Side-chain replacements in a minibinder against 7,8-dihydroneopterin aldolase

How does a small protein hold on to a surface where charged and greasy groups lie side by side? This site on 7,8-dihydroneopterin aldolase from Verrucomicrobiota combines a helix bearing glutamates and leucine, strands with polar side chains, and a loop rich in proline and alanine. Covering nonpolar groups is generally favorable, while taking water away from polar ones has a cost.

The target sequence is: MTGRIHIKNLVFHGHHGVLPEEHTLGQRFELDLELVLDIAAAAAGDDLTQTVNYAEVVARCRDIVQGERHKLLEALARRILVRILADFPLLTEAGIVLRKPSAPVAAIFDTIALETRLSRADLDRLSEPRQ

The starting design, a minibinder of 70 residues, is: MKLTPEEILQKLKEIIEEAQRKGKPFDVRISEKPLEEGDENSFSEENGVITASYPKDGYLYVITISVEQD

This is the structural model for those sequences.
């Protein structure tokens, strides 16, 4: 029984980006998360220990977005997904849509977003020894 | 009155930090557009919206901070 926990529109002030102004001033970042796991045991037994505590997932995202500094959305997204899979072993996969609505681009838009995901198999390949 | 770009950034940083300390909702937007003749440093505040601009590297940087009023 596969379940998908969605956390939609987490909002944090972060200092990510390539511009010195982004580093100094920061801006709004918005996150949608998709957490994939087998929910059969939690559902059958009404057992909190057999699922993921989404409040703890939110705390990990806050620590990274507010406390770290990355130049690229790709790097920030990867950092978040790697941390979530590492800290929540019940997850088989995690996905993110990372939005930067105030991106310093000379255009009119609602947001700029990066969508990506990481499976546990992908995570294992990232840690494979190189030849 | 003309502030340097460094003085502008410091003032904007203080405004952001104040809003954070007070728990007030705020928004920061940084944009750039091609520099035009007559563009120069500016700083203004009206109705909880701070708008600042300065030339840099052939662009005019425009920074807007909106802070929710009491």
């Amino acid at each position: 029984m596969t379940g998908r926990i969605h956390i939609k529109n987490l909002v944090f002030h972060g200092h990510h980006g390539v511009l010195p102004e982004e580093h100094t001033l920061g801006q709004r970042f918005e996150l949608d998360l998709e957490l994939v796991l087998d929910i059969a045991a939690a559902a059958a037994g009404d057992d909190l220990t057999q699922t993921v505590n989404y409040a703890e997932v939110v705390a990990r995202c806050r620590d990274i977005v507010q406390g770290e500094r990355h130049k690229l959305l790709e790097a920030l997204a990867r950092r978040i997904l790697v941390r979530i899979l590492a800290d929540f072993p019940l997850l088989t996969e995690a996905g993110i849509v990372l939005r930067k609505p105030s991106a310093p681009v000379a255009a009119i838009f609602d947001t700029i977003a990066l969508e990506t995901r990481l499976s546990r198999a992908d995570l294992d390949r990232l840690s494979e020894p190189r030849q | 009155m003309k502030l340097t770009p460094e003085e502008i950034l410091q003032k904007l940083k203080e405004i952001i930090e104040e809003a954070q300390r007070k728990g007030k909702p705020f928004d920061v937007r940084i944009s750039e557009k091609p520099l035009e003749e007559g563009d120069e440093n500016s700083f203004s505040e009206e109705n909880g919206v701070i708008t600042a601009s300065y030339p840099k590297d052939g662009y005019l940087y425009v920074i807007t901070i909106s802070v929710e009023q009491d």

Nothing here is measured at the bench; all structures and effects on binding are computed predictions. Each step makes one or more replacements in the running best, initially the starting design, and is judged against it.

Would ordering p.Lys56Val give a better binder than the starting design? No, it is predicted to be worse. Lys56, on the binder's third strand, forms a salt bridge with target Glu21. Valine is short and uncharged, so losing that pairing is a likely cause, although the variant cannot be placed reliably on the target.

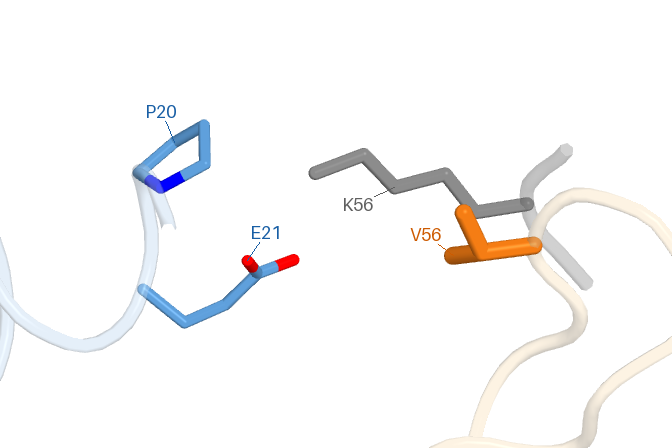
The p.Lys56Val replacement, with the old side chain in gray, the new one in orange, and target Pro20 and Glu21 in blue. These views use one predicted model apiece and draw its polar contacts as dashes; the text counts only contacts that most of the models share.

After p.Phe26Met, does the binder hold the target more or less avidly? Less avidly, the prediction suggests. Phe26, on the binder's first strand, rests against target His13. A flat ring may suit histidine better than flexible methionine does, but there is no dependable model of the new complex to confirm this.

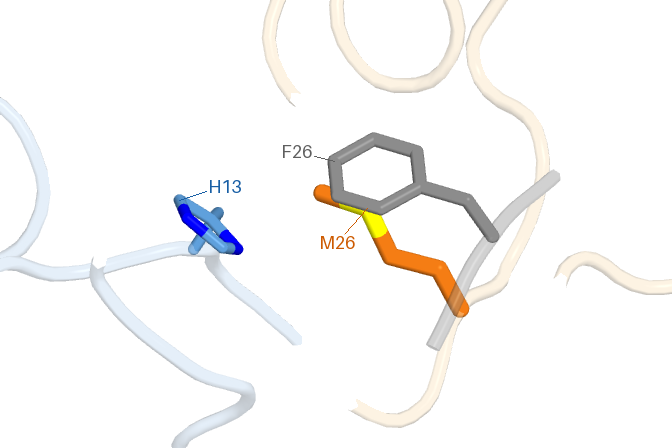
The p.Phe26Met replacement beside target His13.

In which direction does p.Leu9Glu/p.Ile30Phe shift affinity? Downward; predicted affinity drops sharply. Leu9, on the binder's first helix, contacts target Glu21 and Leu25, while Ile30, on its first strand, contacts target Glu21, Glu22 and Pro104. The variant's placement is uncertain. The new glutamate could repel target Glu21 and the phenylalanine could be too bulky, but neither can be blamed separately.

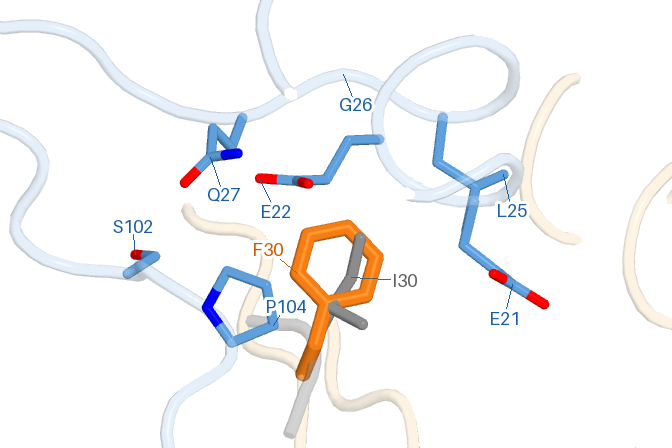
The p.Ile30Phe replacement among target Glu21, Glu22, Leu25, Gly26, Gln27, Ser102 and Pro104.

Is binding diminished in the p.Glu32Leu variant? No; predicted binding is enhanced. Glu32, on the binder's first strand, only grazes target Pro104 and Ala106, whereas leucine settles against both. These nonpolar loop side chains offer nothing to a carboxylate, so a hydrocarbon is plausibly the better partner. Leu32 is carried forward in the running best.

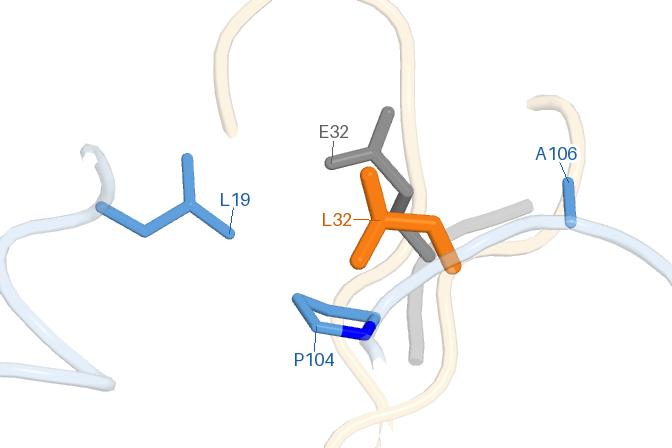
The p.Glu32Leu replacement with target Leu19, Pro104 and Ala106.

Would p.Leu12Phe give a better binder than the running best? No, a worse one is expected. Both leucine and phenylalanine at this position on the binder's first helix lie against target Leu25. The contacts do not explain the difference, though the larger, rigid ring may fit less comfortably.

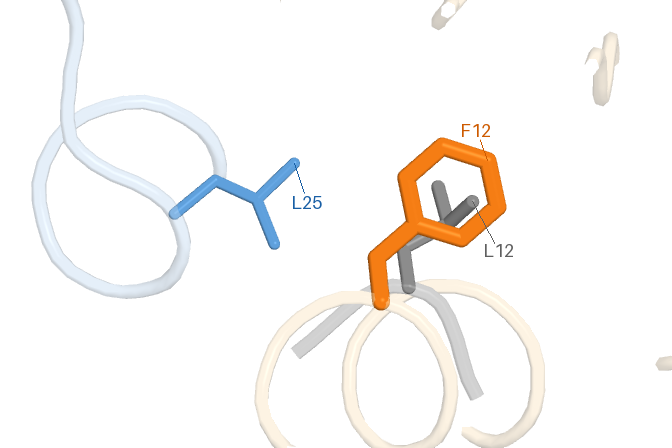
The p.Leu12Phe replacement beside target Leu25.

After p.Ile63Thr, is the target bound more or less avidly? Less avidly, by the prediction. Ile63, on the binder's fourth strand, presses against target Leu25, which the smaller, more polar threonine hardly reaches. Binder Ile30 picks up target Leu25 but loses Glu22, and binder Leu9 loses target Glu21. The rearrangement apparently fails to make up for the missing nonpolar bulk.

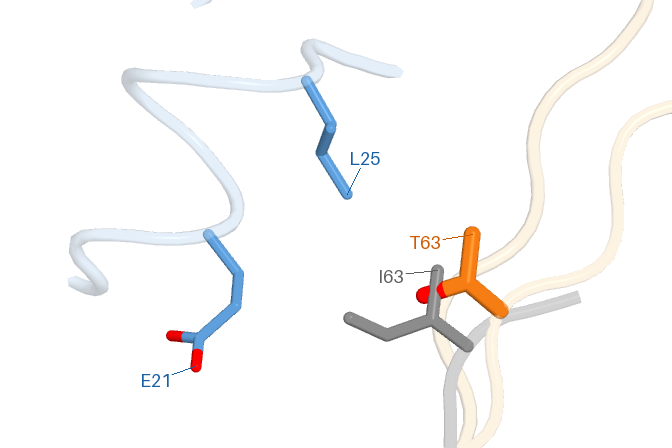
The p.Ile63Thr replacement with target Glu21 and Leu25.

Which way does p.Tyr54Phe move affinity? Downward, and the computed drop is large. Tyr54, on the binder's third strand, both touches target Glu21 and forms a hydrogen bond with it. Phenylalanine keeps the ring contact but cannot make the bond. Because only a hydroxyl is removed, the comparison points strongly to that hydrogen bond as an anchor.

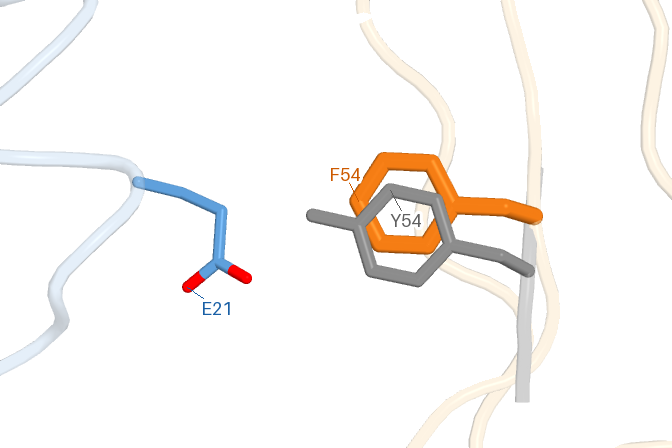
The p.Tyr54Phe replacement beside target Glu21.

Is binding diminished in the p.Tyr54Gly variant? Yes, predicted binding is greatly diminished. Glycine removes both the ring and the hydroxyl that binder Tyr54 presents to target Glu21, and its flexibility may also loosen the strand. No trustworthy bound arrangement emerges, so these effects cannot be told apart.

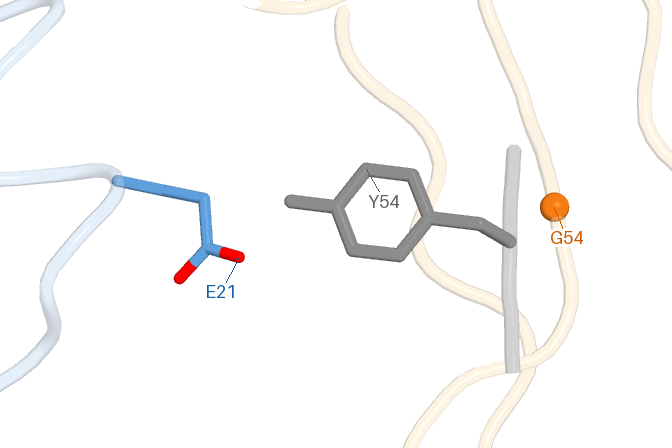
The p.Tyr54Gly replacement beside target Glu21.

Would ordering p.Lys13Met yield a better binder? No, the prediction is for a worse one. Lys13, on the binder's first helix, leans on target Thr24, and methionine does the same. Nearby, binder Leu9 loses contact with target Glu21. That may reflect a small shift of the helix, but the contacts offer no firm explanation.

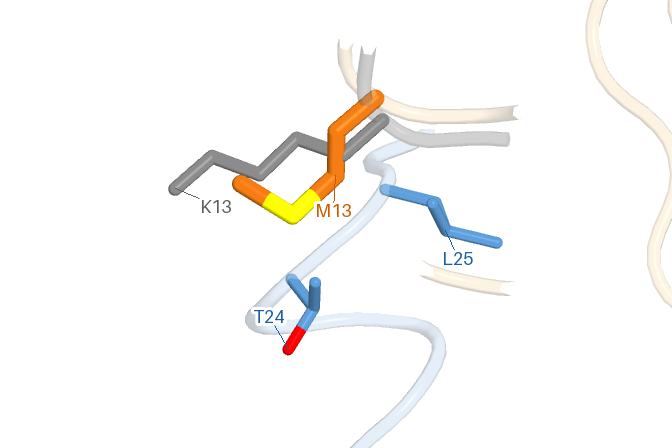
The p.Lys13Met replacement with target Thr24 and Leu25.

After p.Leu32Gln, does the binder bind more or less avidly? Less avidly, as modelled. Binder Leu32 sits snugly on target Pro104 and Ala106, while glutamine merely brushes target Leu19 and Ala106. A new contact between binder Ile30 and target Leu25 does not compensate. Like glutamate before it, glutamine seems too polar for this loop.

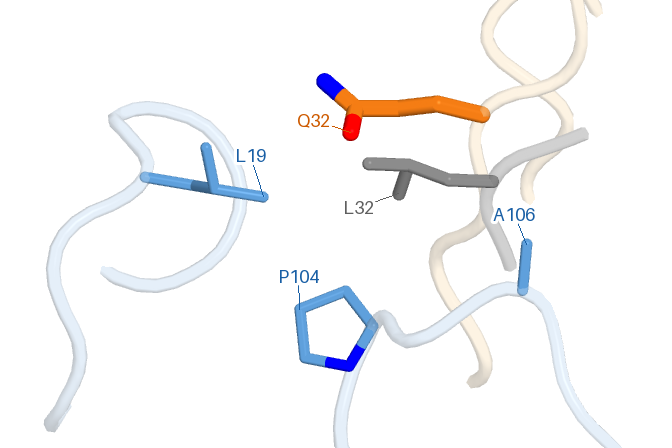
The p.Leu32Gln replacement with target Leu19, Pro104 and Ala106.

In which direction does p.Tyr54Asn shift affinity? Downward; affinity is expected to fall steeply. Asparagine can donate hydrogen bonds, yet here it makes no lasting contact with the target, and binder Leu9 also loses target Glu21. It is probably too short to reach the glutamate as tyrosine does, which suggests that the position needs length as well as a donor.

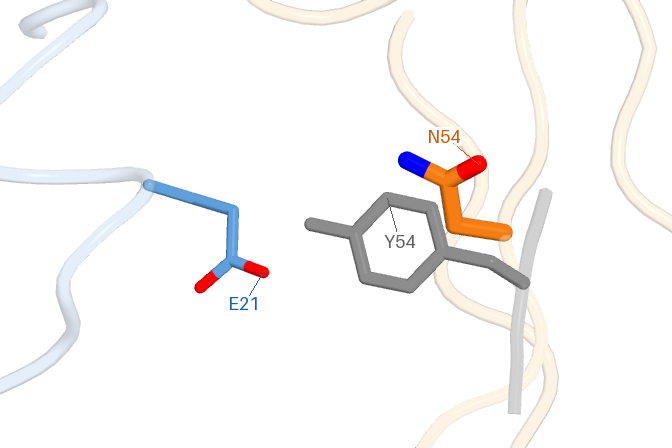
The p.Tyr54Asn replacement beside target Glu21.

Is binding diminished in the p.Tyr61Asn variant? Yes, severely so in the prediction. Tyr61, on the binder's fourth strand, lies against target Glu21, and asparagine trades that packing for a hydrogen bond. Meanwhile binder Leu9 and Tyr54 lose their packing against target Glu21, and binder Lys13 leaves target Thr24. An added hydrogen bond appears to be poor compensation for a loosened interface.

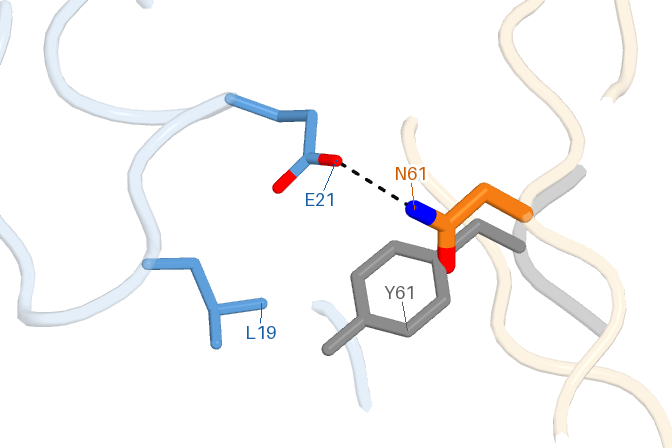
The p.Tyr61Asn replacement with target Leu19 and Glu21.

Would p.Leu32Phe give a better binder than the running best? No, a roughly equivalent one is predicted. Phenylalanine covers target Pro104 and Ala106 just as leucine does, so the loop seems to care more about nonpolar character than exact shape. The running best keeps Leu32.

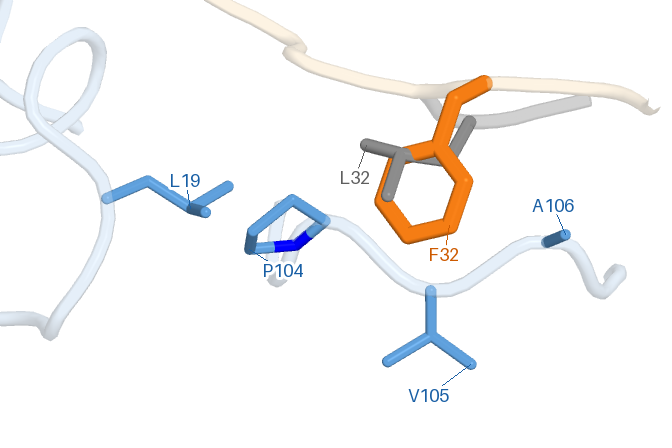
The p.Leu32Phe replacement with target Leu19, Pro104, Val105 and Ala106.

After p.Ile16Val/p.Tyr61Leu, is the target bound more or less avidly? More avidly, the prediction suggests. On the binder's first helix, Ile16 rests on target Leu25, whereas valine only skims target His13 and Leu25. Binder Leu61 preserves tyrosine's contact with target Glu21. Elsewhere, binder Leu9 gains packing against target Thr24, and binder Lys56 against target Glu21. The smaller side chains may let their neighbors settle closer, but neither replacement can be credited alone. Both join the running best.

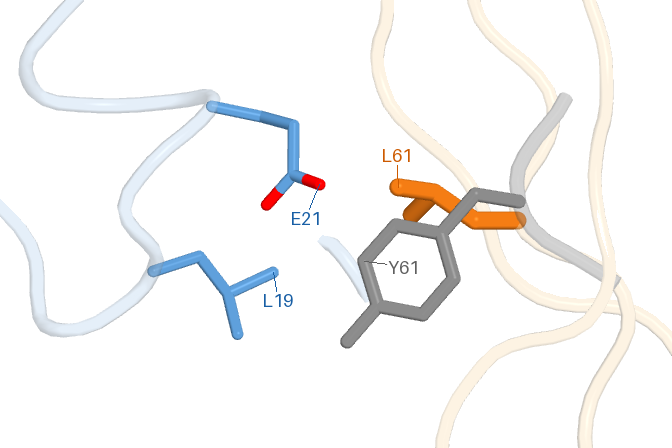
The p.Tyr61Leu replacement with target Leu19 and Glu21.

Which way does p.Arg29Val move affinity? Neither way; computed affinity is about unchanged. Arg29, on the binder's first strand, forms a hydrogen bond with the backbone of target Pro101 and lies against target Ser102. Valine retains only a faint touch on Ser102, so those interactions apparently add little overall. The running best keeps Arg29.

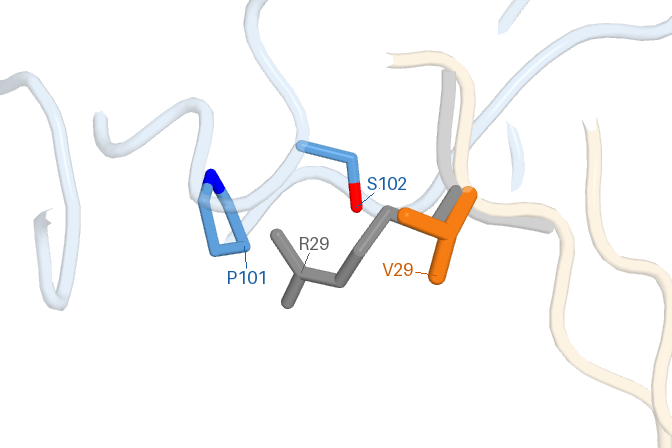
The p.Arg29Val replacement with target Pro101 and Ser102.

Is binding diminished in the p.Leu32Arg/p.Lys56Tyr variant? Yes, a large loss is predicted. At binder position 32, arginine exchanges nonpolar contact with target Pro104 and Ala106 for a hydrogen bond to the Pro104 backbone. At binder position 56, tyrosine gives up the salt bridge and packing with target Glu21 and scarcely reaches target Leu19 and Pro20. Binder Tyr59 also loses target Ala106. Earlier steps make both replacements suspect, but their shares are unknown.

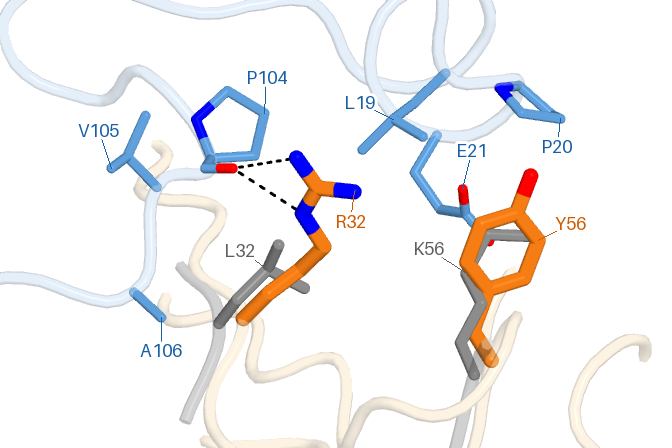
The p.Leu32Arg/p.Lys56Tyr replacements with target Leu19, Pro20, Glu21, Pro104, Val105 and Ala106.

Would ordering p.Ile30His give a better binder? Yes, a better one is predicted. Binder Ile30 contacts target Glu21 and Glu22. Histidine keeps both, extends to target Leu25 and Gln27, and forms a hydrogen bond with the backbone of target Gly26. Its compact polar ring seems able to fill the space and satisfy a backbone group at once. His30 is carried forward.

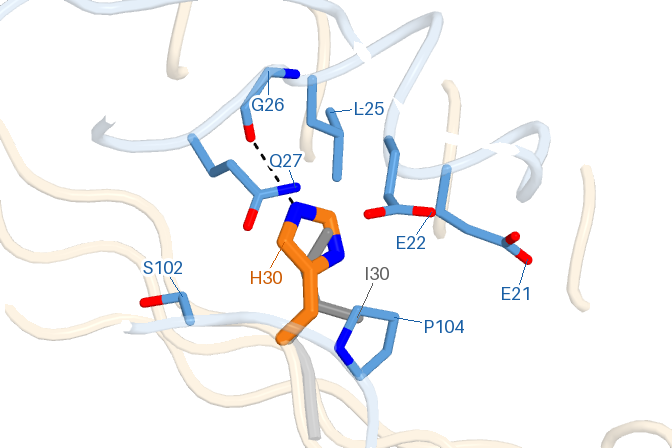
The p.Ile30His replacement among target Glu21, Glu22, Leu25, Gly26, Gln27, Ser102 and Pro104.

After p.His30Trp, does the binder bind more or less avidly? Far less avidly, as modelled. Tryptophan keeps the hydrogen bond to target Gly26 and the contacts with target Glu21, Glu22 and Leu25, but meets Ser102 in place of Gln27. Binder Val28 loses target Gly26, and binder Ile63 loses target Glu21. The larger ring may wedge its neighbors away from the surface.

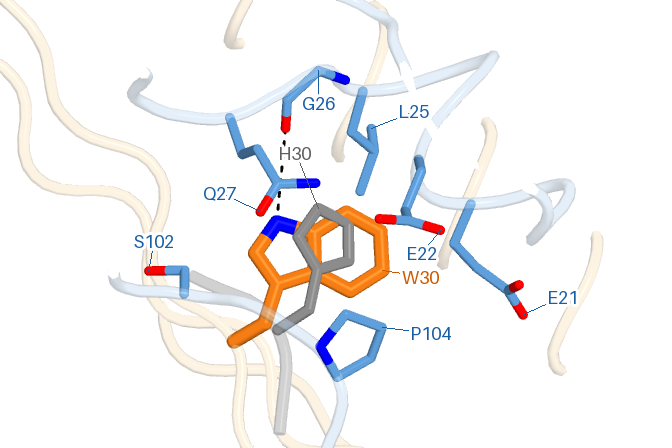
The p.His30Trp replacement among target Glu21, Glu22, Leu25, Gly26, Gln27, Ser102 and Pro104.

In which direction does p.Leu61Lys shift affinity? Downward, by a wide predicted margin. Lysine keeps leucine's contact with target Glu21 and adds a salt bridge to it. Binder Asp27 gains a salt bridge with target Arg28, while binder Val28 gains contact with target Gln27 and a backbone hydrogen bond with target Arg28. However, Val28 leaves target Gly26, and binder His30 loses target Glu22 and Gln27. The contacts alone do not explain so large a drop; disturbed packing around His30, or the cost of a second positive charge near binder Lys56, may contribute.

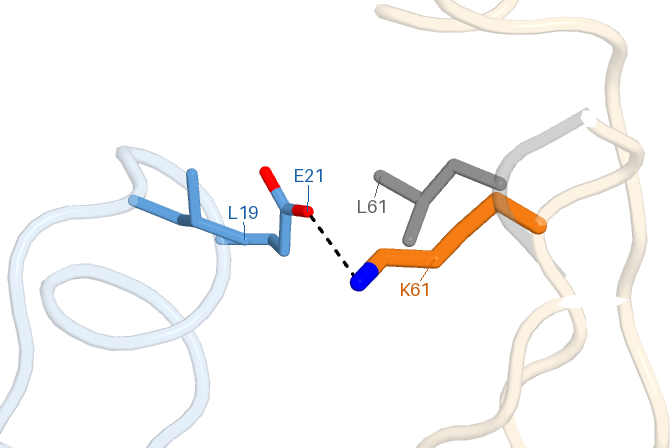
The p.Leu61Lys replacement with target Leu19 and Glu21.

The best design overall carries p.Ile16Val/p.Ile30His/p.Glu32Leu/p.Tyr61Leu. It is predicted to bind far better than the starting design, and its interface is modelled with confidence.

Its sequence is: MKLTPEEILQKLKEIVEEAQRKGKPFDVRHSLKPLEEGDENSFSEENGVITASYPKDGYLLVITISVEQD

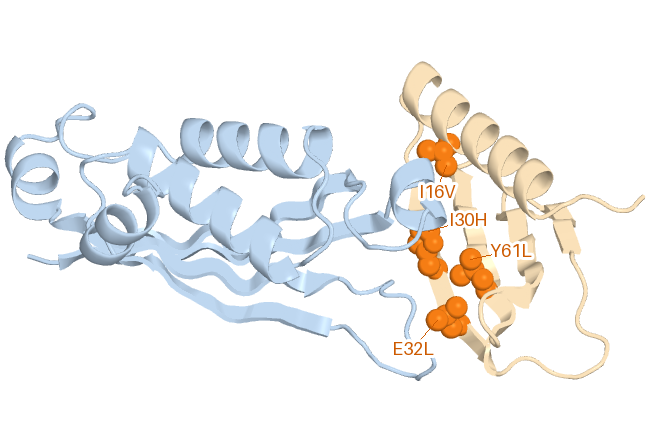
The whole final complex, with the target in pale blue, the binder in pale orange, and side chains that differ from the start as orange spheres.

The predictions favor a binder that surrounds target Glu21 with both polar partners and close packing. Binder Tyr54 supplies a hydroxyl with enough reach, Lys56 a salt bridge, and Leu61 an uncharged flank, although leucine's advantage is seen only together with Val16. Beside this center, target Leu25 is covered by the binder's aliphatic Leu9, Leu12 and Ile63. Binder Lys13 against target Thr24 and binder Phe26 against target His13 are each preferred to methionine.

On the binder's first strand, the predictions favor histidine at position 30, compact and able to bond to the backbone of target Gly26, and a nonpolar side chain such as leucine or phenylalanine at position 32, over target Pro104 and Ala106. Position 29 accepts either arginine or valine. The choices to avoid in the binder are larger rings at positions 12 and 30, polar side chains at 32 and 63, asparagine or lysine at 61, and anything that deprives target Glu21 of its partners at 54 and 56. In these variants, a new hydrogen bond or salt bridge accompanies better predicted binding only when the surrounding packing survives.